Scientist: Which surface of Protein takeout, from Phaedon cochleariae, does this 73-residue minibinder cover?

The target is: MPCLFLIVFVSCYSLSEAKIFSQSYIIPCHKDDPNLNACAMKHAKLAIPHLLDAGDRKYGIPKLKPLELDMINLESGGNMKLSLSNVKMFGLDSVNLEKVRIDLPNKAFHFDFKAGNIDILGHYDLIGNILSFPLNGNGECNMTAGNVDIRFNLTYDLIEKNSETYMDLNDNNIDIETNEFHFQFDNLFNGNEELGRNINRILNEEWKTLYTEFKPAVTKTISTVAGTIIKRMFGRVPYHMIFI

The starting binder is: MSEEAKKILIEIFQDSFKEQRKKLREFLKYIRKKAKKNGKPSKKIKKMARDFIKRFLKRFKESLRFFLRILKS

Modelled complex:
């Protein structure tokens, strides 16, 4: 118990010291600011670069360069199951915040982002049908989206914990549009290289159809991942660090 | 496209078609059972059969198109 108390005390003291330096990157906005959205956009743009390489363990923000995920499971209505494991998502450092709307009365935030290229690498397991054709495979995959437009929306509740107010994530949703998308699935059909190459070519020729078919599953998965991170962050960042 | 790759592709398509044929037979067995129970198939049963066959033919045409595109180098 004395060692645990000392660790907690040192962490609280280090948080106080880090608050002085962290106040330089997490800067609150006044709730009554007539230009609240402009303030929020400015302060968010200042904070984002500090989080990209190592994240912030104190606030539960993972490293984002790359973002690493253990498992993603995608199912389409067309009898296809795609599992991705040991996932690495690159290019989140290319994301630019384009618009922020803070809606305090409705407890909602709205963000528009643009990204250059987002690369998703992982080990895939694919079973079922793509474009009504049976397609099975297990191996490495690479997916690239370019010219990405992202709209992200969330709602929250205010909760009290230990005499501090926190935001508690209620719901979130994401809409993603892209005009450049590329697939590479290795080791399709027991590793027949010629067949795999031809199938990958056809999948890339039909990428818009596949994107439309899988978009609901992809956006739901991304919303769940983002929601987990945001809920953790909101539970560790007092409200007064964001709005005063 | 090599003969080995063509053989693999043909086997995949044949196996897929066998499975689709099995589903069609199971559906037709179900429709016949419903029609026999009522003496004549209802308007609802006829619509169900037409919609299933339409979807089956659409999926088969898509699968065959995909197969032919892979077969071409």
């Amino acid at each position: 118990m004395p060692c645990l108390f000392l660790i907690v005390f040192v962490s609280c003291y280090s948080l106080s010291e880090a608050k002085i330096f962290s106040q330089s990157y997490i800067i609150p906005c006044h709730k009554d600011d007539p230009n609240l959205n402009a303030c929020a956009m400015k302060h968010a743009k200042l904070a984002i670069p500090h989080l990209l390489d190592a994240g912030d363990r104190k606030y539960g923000i993972p490293k984002l360069k790359p973002l690493e995920l253990d498992m993603i499971n995608l199912e389409s209505g067309g009898n296809m199951k795609l599992s991705l494991s040991n996932v690495k998502m690159f290019g989140l450092d290319s994301v630019n915040l384009e618009k922020v709307r803070i809606d305090l009365p409705n407890k909602a935030f709205h963000f528009d982002f643009k990204a250059g290229n987002i690369d998703i690498l992982g080990h895939y397991d694919l079973i079922g049908n793509i474009l009504s054709f049976p397609l099975n495979g297990n191996g490495e995959c690479n997916m690239t989206a370019g010219n990405v437009d992202i709209r992200f929306n969330l709602t929250y509740d205010l909760i009290e914990k230990n005499s501090e107010t926190y935001m508690d994530l209620n719901d979130n949703n994401i809409d993603i549009e892209t005009n450049e998308f590329h697939f590479q699935f290795d080791n399709l059909f027991n590793g027949n290289e010629e067949l795999g190459r031809n199938i990958n070519r056809i999948l890339n020729e039909e990428w818009k159809t596949l994107y439309t078919e899988f978009k609901p599953a992809v956006t739901k998965t991304i919303s769940t991942v983002a929601g987990t991170i945001i809920k953790r962050m909101f539970g560790r960042v007092p409200y007064h660090m964001i709005f005063i | 496209m090599s003969e080995e790759a063509k053989k693999i592709l043909i086997e995949i398509f044949q196996d897929s078609f066998k499975e689709q044929r099995k589903k069609l037979r199971e559906f037709l067995k179900y429709i016949r059972k419903k029609a026999k129970k009522n003496g004549k198939p209802s308007k609802k049963i006829k619509k169900m059969a037409r919609d299933f066959i339409k979807r089956f033919l659409k999926r088969f045409k898509e699968s065959l198109r995909f197969f032919l595109r892979i077969l071409k180098s």

Colleague: Its two helices cover a hydrophobic patch formed by the target's L131–P134 loop, F189, and helical residues L195, I199, I202 and L203, bordered by E194, E205 and E206. All structures and outcomes here are computed, with nothing made or measured.

Scientist: Estimate whether E4D/L9V/F67H/R69P improves, impairs or maintains binding.

Colleague: It likely impairs it severely, leaving no reliable pose. Binder L9 and F67 originally touch target F133, while R69 pairs with target E205 and E206. Proline removes that charge and probably disrupts the helix, but no mutation is isolated.

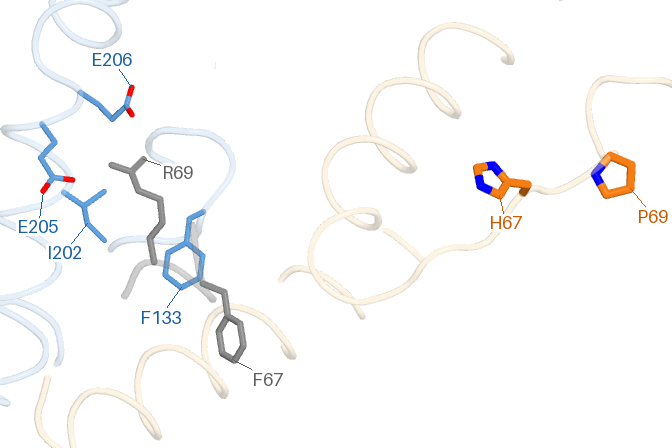
R69P and F67H are laid onto the earlier pose near target F133, I202, E205 and E206, with old side chains gray, new ones orange and target residues blue. Here and below, any dashes link polar atoms that lie close in one sampled model; the text counts only contacts that most of the models share.

Scientist: What does F66V/R69K do to affinity?

Colleague: It raises predicted affinity, and this variant becomes the incumbent. Valine keeps target L131 and F133 but gives up I202 and L203; lysine preserves both salt bridges. The contacts don't explain the gain.

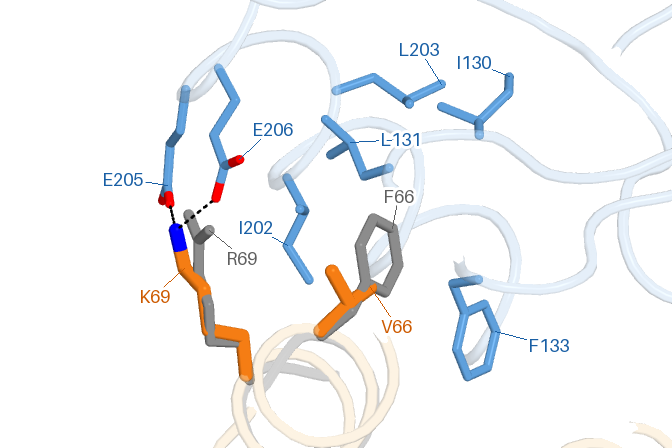
F66V and R69K are shown with target L131, F133, I202, E205 and E206.

Scientist: What consequence does S16Y/R59T/E62I/V66L have?

Colleague: Predicted binding weakens, so the incumbent stays. Y16 trades target P134 for S132, T59 has no steady contact, I62 reaches target L131 and T209, and L66 adds target E206. The pose shifts and binder S63 loses its hydrogen bond, perhaps because of the added bulk.

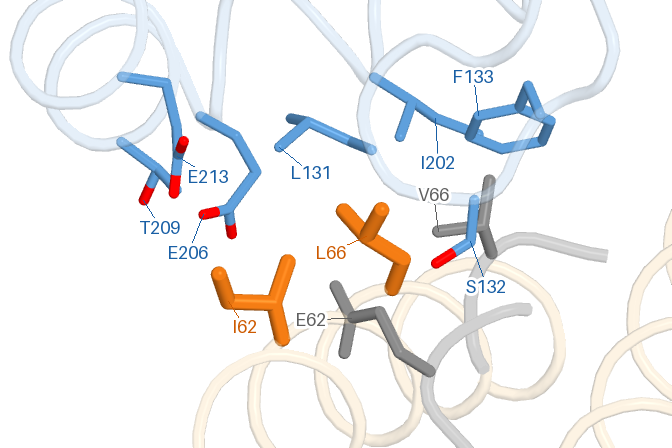
V66L and E62I are shown with target L131, F133, E206 and T209.

Scientist: Does A5N/I53T/L64K/F67Y help, hurt or maintain binding?

Colleague: It likely hurts badly, with no dependable pose, and is dropped. In the incumbent, A5 touches target L195 and F67 touches target F133. Binder I53 and L64 make no steady target contact, so polar replacements there might disturb the binder's own packing.

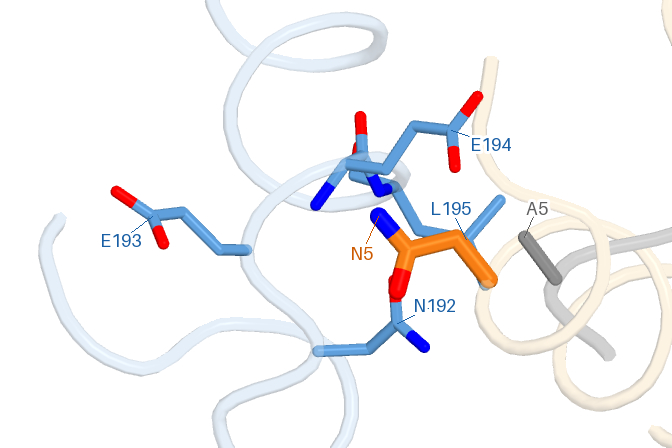
A5N is laid onto the earlier pose near target N192, E194 and L195.

Scientist: How does S63A/I70L affect affinity?

Colleague: Predicted affinity rises, and both mutations carry forward. A63 still rests against target S132, though without serine's hydrogen bond. L70 keeps target F133, I199 and I202 and adds N198. Both new residues favor helices, which may contribute.

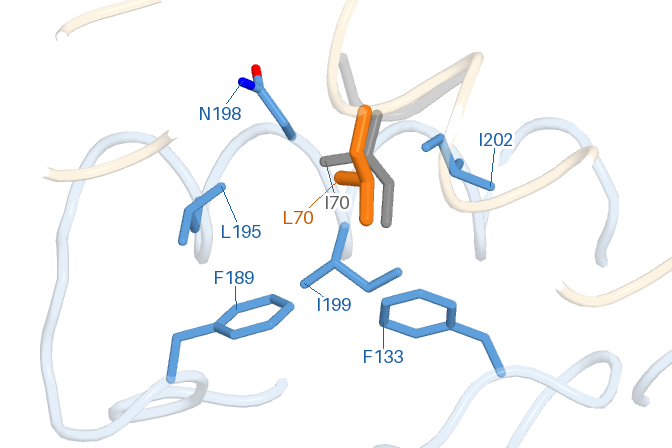
I70L is shown with target F133, N198, I199 and I202.

Scientist: What follows from A5N/I8L?

Colleague: Predicted binding is about unchanged, so neither is kept. Both positions still touch target L195. N5 gains hydrogen bonds to target N192 and E194, while binder S2 loses one to E194. A5N alone therefore seems unlikely to explain the earlier lost pose.

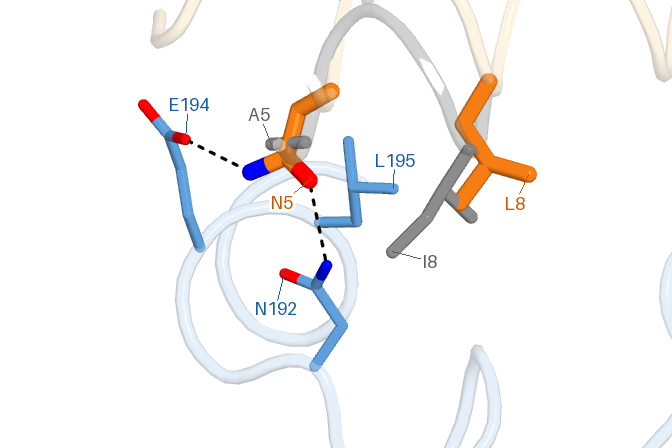
A5N and I8L are shown with target N192, E194 and L195.

Scientist: What is your estimate for F67Y/L70Q?

Colleague: Binding likely suffers greatly, with no credible pose, and the incumbent stands. Both mutations add polar groups where binder side chains meet target F133, and burying those without partners is costly. F67Y appears in two variants that lose the pose, but never alone.

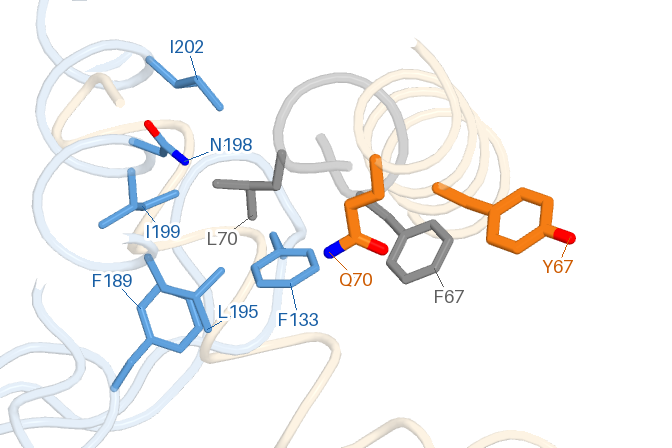
L70Q and F67Y are laid onto the earlier pose near target F133, I199 and I202.

Scientist: What does L9F do to affinity?

Colleague: It reduces predicted affinity and is dropped. Leucine touches target F133; phenylalanine also reaches F189, L195, N198 and I199. However, binder A5 loses target L195 and binder F67 loses target F133, so the ring may displace its neighbors.

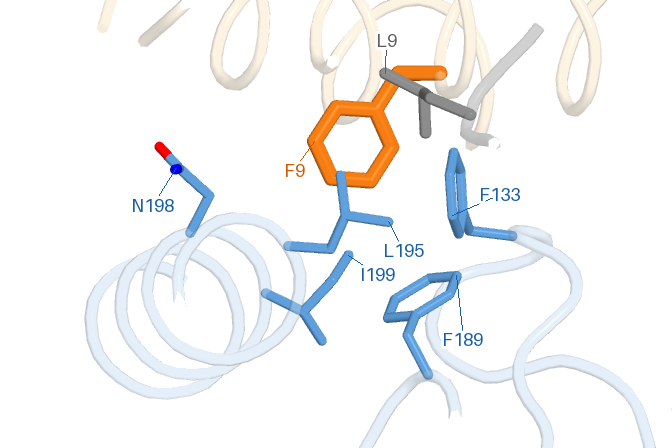
L9F is shown with target F133, F189, L195, N198 and I199.

Scientist: What consequence does F27Y/K58R/E62F/L71M have?

Colleague: Predicted binding strengthens, making this the incumbent. E62 only touches target S132, whereas F62 lies against L131, L203, E206, T209 and L210. R58 gains a salt bridge to target E213, while Y27 and M71 make no steady contact. Replacing an acid with a ring beside target leucines plausibly helps, though the four share the credit.

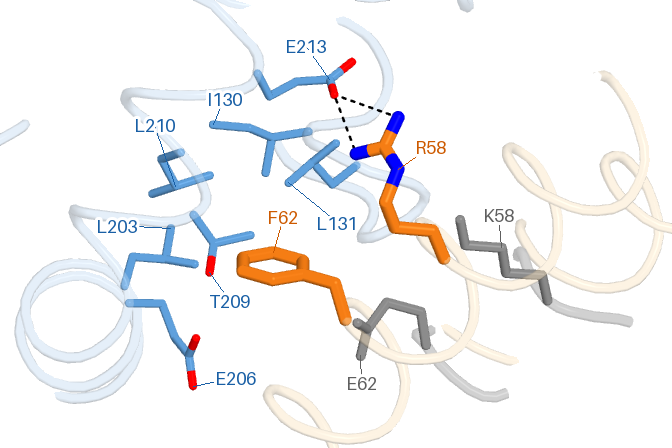
E62F and K58R are shown with target L131, L203, E206, T209, L210 and E213.

Scientist: Does M48I/R59H improve, impair or maintain binding?

Colleague: It likely maintains it, and the incumbent remains. Position 48 stays off the interface. H59 keeps target L131 and replaces arginine's salt bridge to target E213 with a hydrogen bond, suggesting that a full charge is dispensable there.

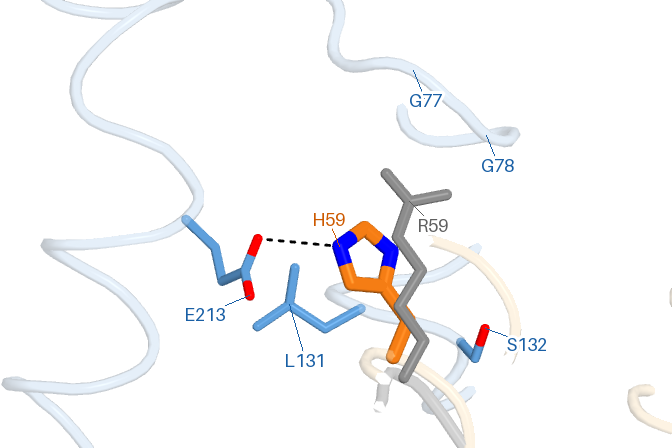
R59H is shown with target L131 and E213.

Scientist: What happens to affinity with A5G/L9Y?

Colleague: Predicted affinity stays about level, so neither carries forward. Glycine nearly loses alanine's contacts with target E194 and L195. Where L9 only grazes the target, Y9 meets F133, F189, L195 and I199 and hydrogen-bonds to the P134 backbone. Binder F13 and L70 lose target F133, so a ring here again seems to compete with its neighbors.

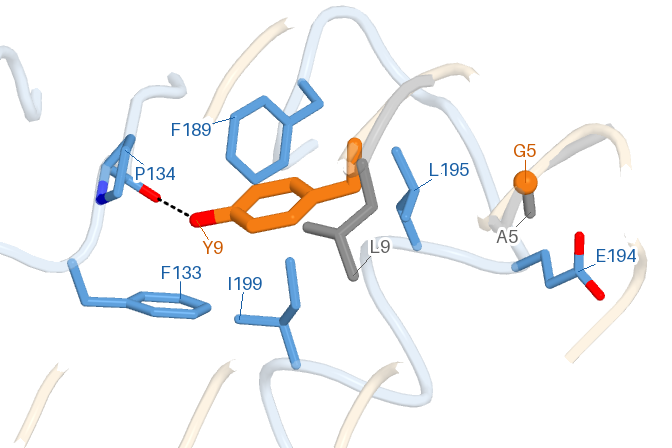
L9Y and A5G are shown with target F133, P134, F189, E194, L195 and I199.

Scientist: What is the consequence of A5R/Q20A?

Colleague: Predicted binding becomes much weaker, and the variant is dropped. R5 forms a salt bridge with target E194, but binder M1 loses target L195 and N198, and binder S2 loses its backbone hydrogen bond to E194. Alanine also removes Q20's hydrogen bonds to target S132. Either loss could matter.

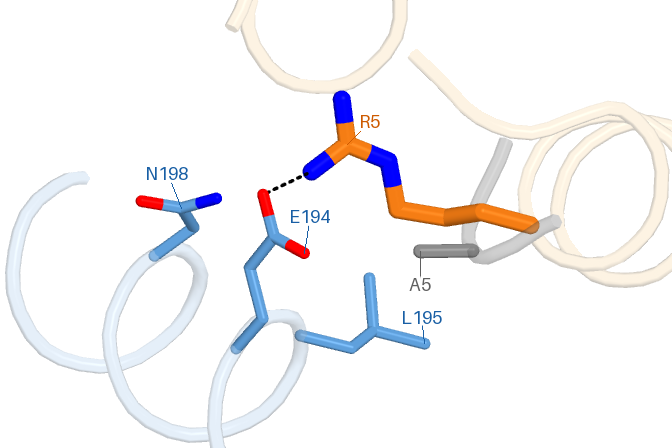
A5R is shown with target E194, L195 and N198.

Scientist: Estimate the effect of S2H/A5R/R59Y/K69R.

Colleague: It likely impairs binding, so the incumbent holds. H2 loses serine's hydrogen bonds to target E194. R5 again pairs with E194 while binder M1 loses contacts, suggesting crowding. Y59 trades the salt bridge to target E213 for a hydrogen bond. R69 keeps target E205 but loses E206 and approaches the similarly charged R201.

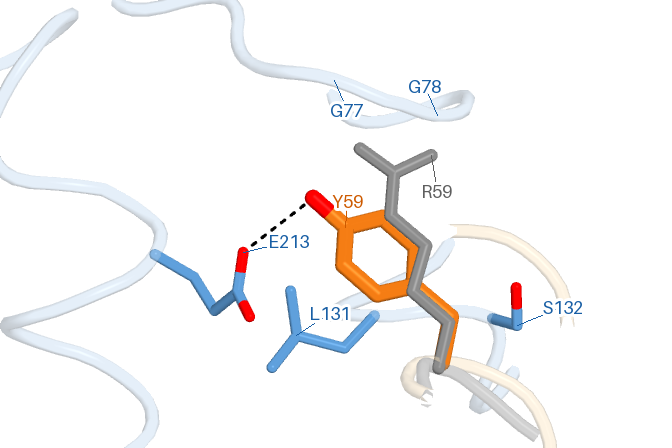
R59Y is shown with target L131 and E213.

Scientist: What does L9I/F62L/K69E/L70R do to affinity?

Colleague: It reduces predicted affinity sharply and is not kept. I9 touches target F133 and L195, but L62 and E69 have no steady contacts. The pose shifts, and R70 leaves target F133 and I199 to take over the salt bridges with E205 and E206. An acid facing acids and a charge facing the hydrophobic patch are plausible causes.

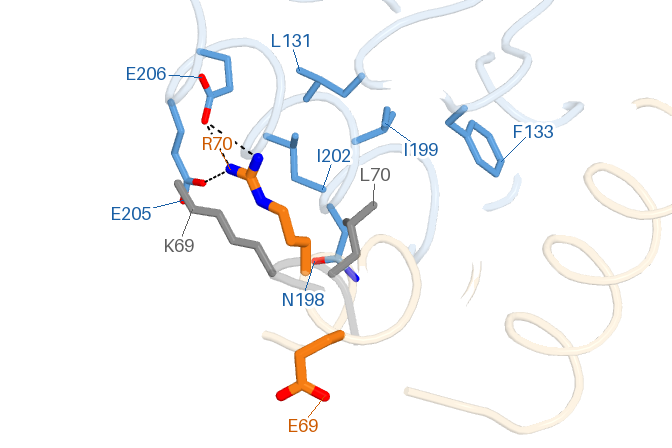
L70R and K69E are shown with target F133, I199, I202, E205 and E206.

Scientist: What consequence does F52E have?

Colleague: Predicted binding becomes stronger, and this variant takes over. Neither side chain steadily touches the target, so contacts don't explain it. An effect on the binder's own structure is possible.

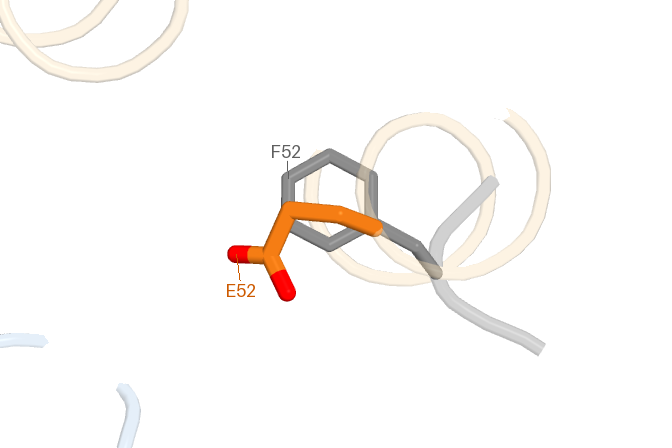
F52E is shown, with no target residue close enough to be drawn.

Scientist: Which design is best overall?

Colleague: That one, combining F27Y/F52E/K58R/E62F/S63A/F66V/R69K/I70L/L71M. It has a confidently modelled interface and is predicted to bind far better than the start.

Its sequence is: MSEEAKKILIEIFQDSFKEQRKKLREYLKYIRKKAKKNGKPSKKIKKMARDEIKRFLRRFKFALRVFLKLMKS

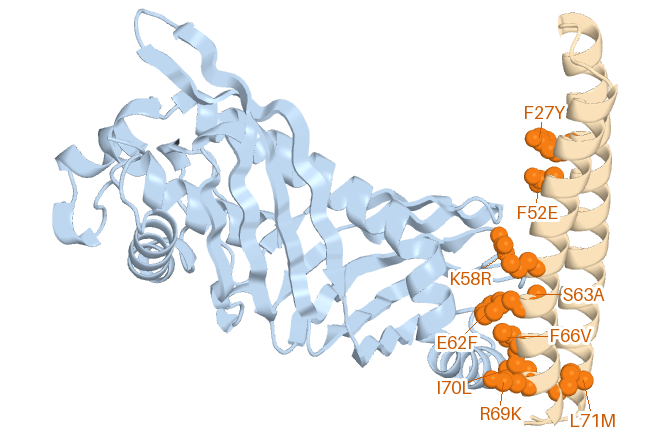
The whole final complex is shown with the target pale blue, the binder pale orange and side chains that differ from the start as orange spheres.

Scientist: What does this target want from a binder?

Colleague: The predictions favor a hydrophobic center. Binder F13, A63, V66 and L70 surround target F133, I12 meets target P134 and F189, and F62 covers target L131 and L210. At the rim, they favor binder K69 and R65 facing the target's E205–E206 acids, Q20 hydrogen-bonding to target N129 and S132, and small residues at binder positions 2 and 5 beside target E194.

They argue against phenylalanine at binder position 9, where extra contacts bring no predicted gain. More tentatively, since these mutations come in groups, they disfavor arginine at 5, polar side chains at 67 and 70, and proline or an acid at 69.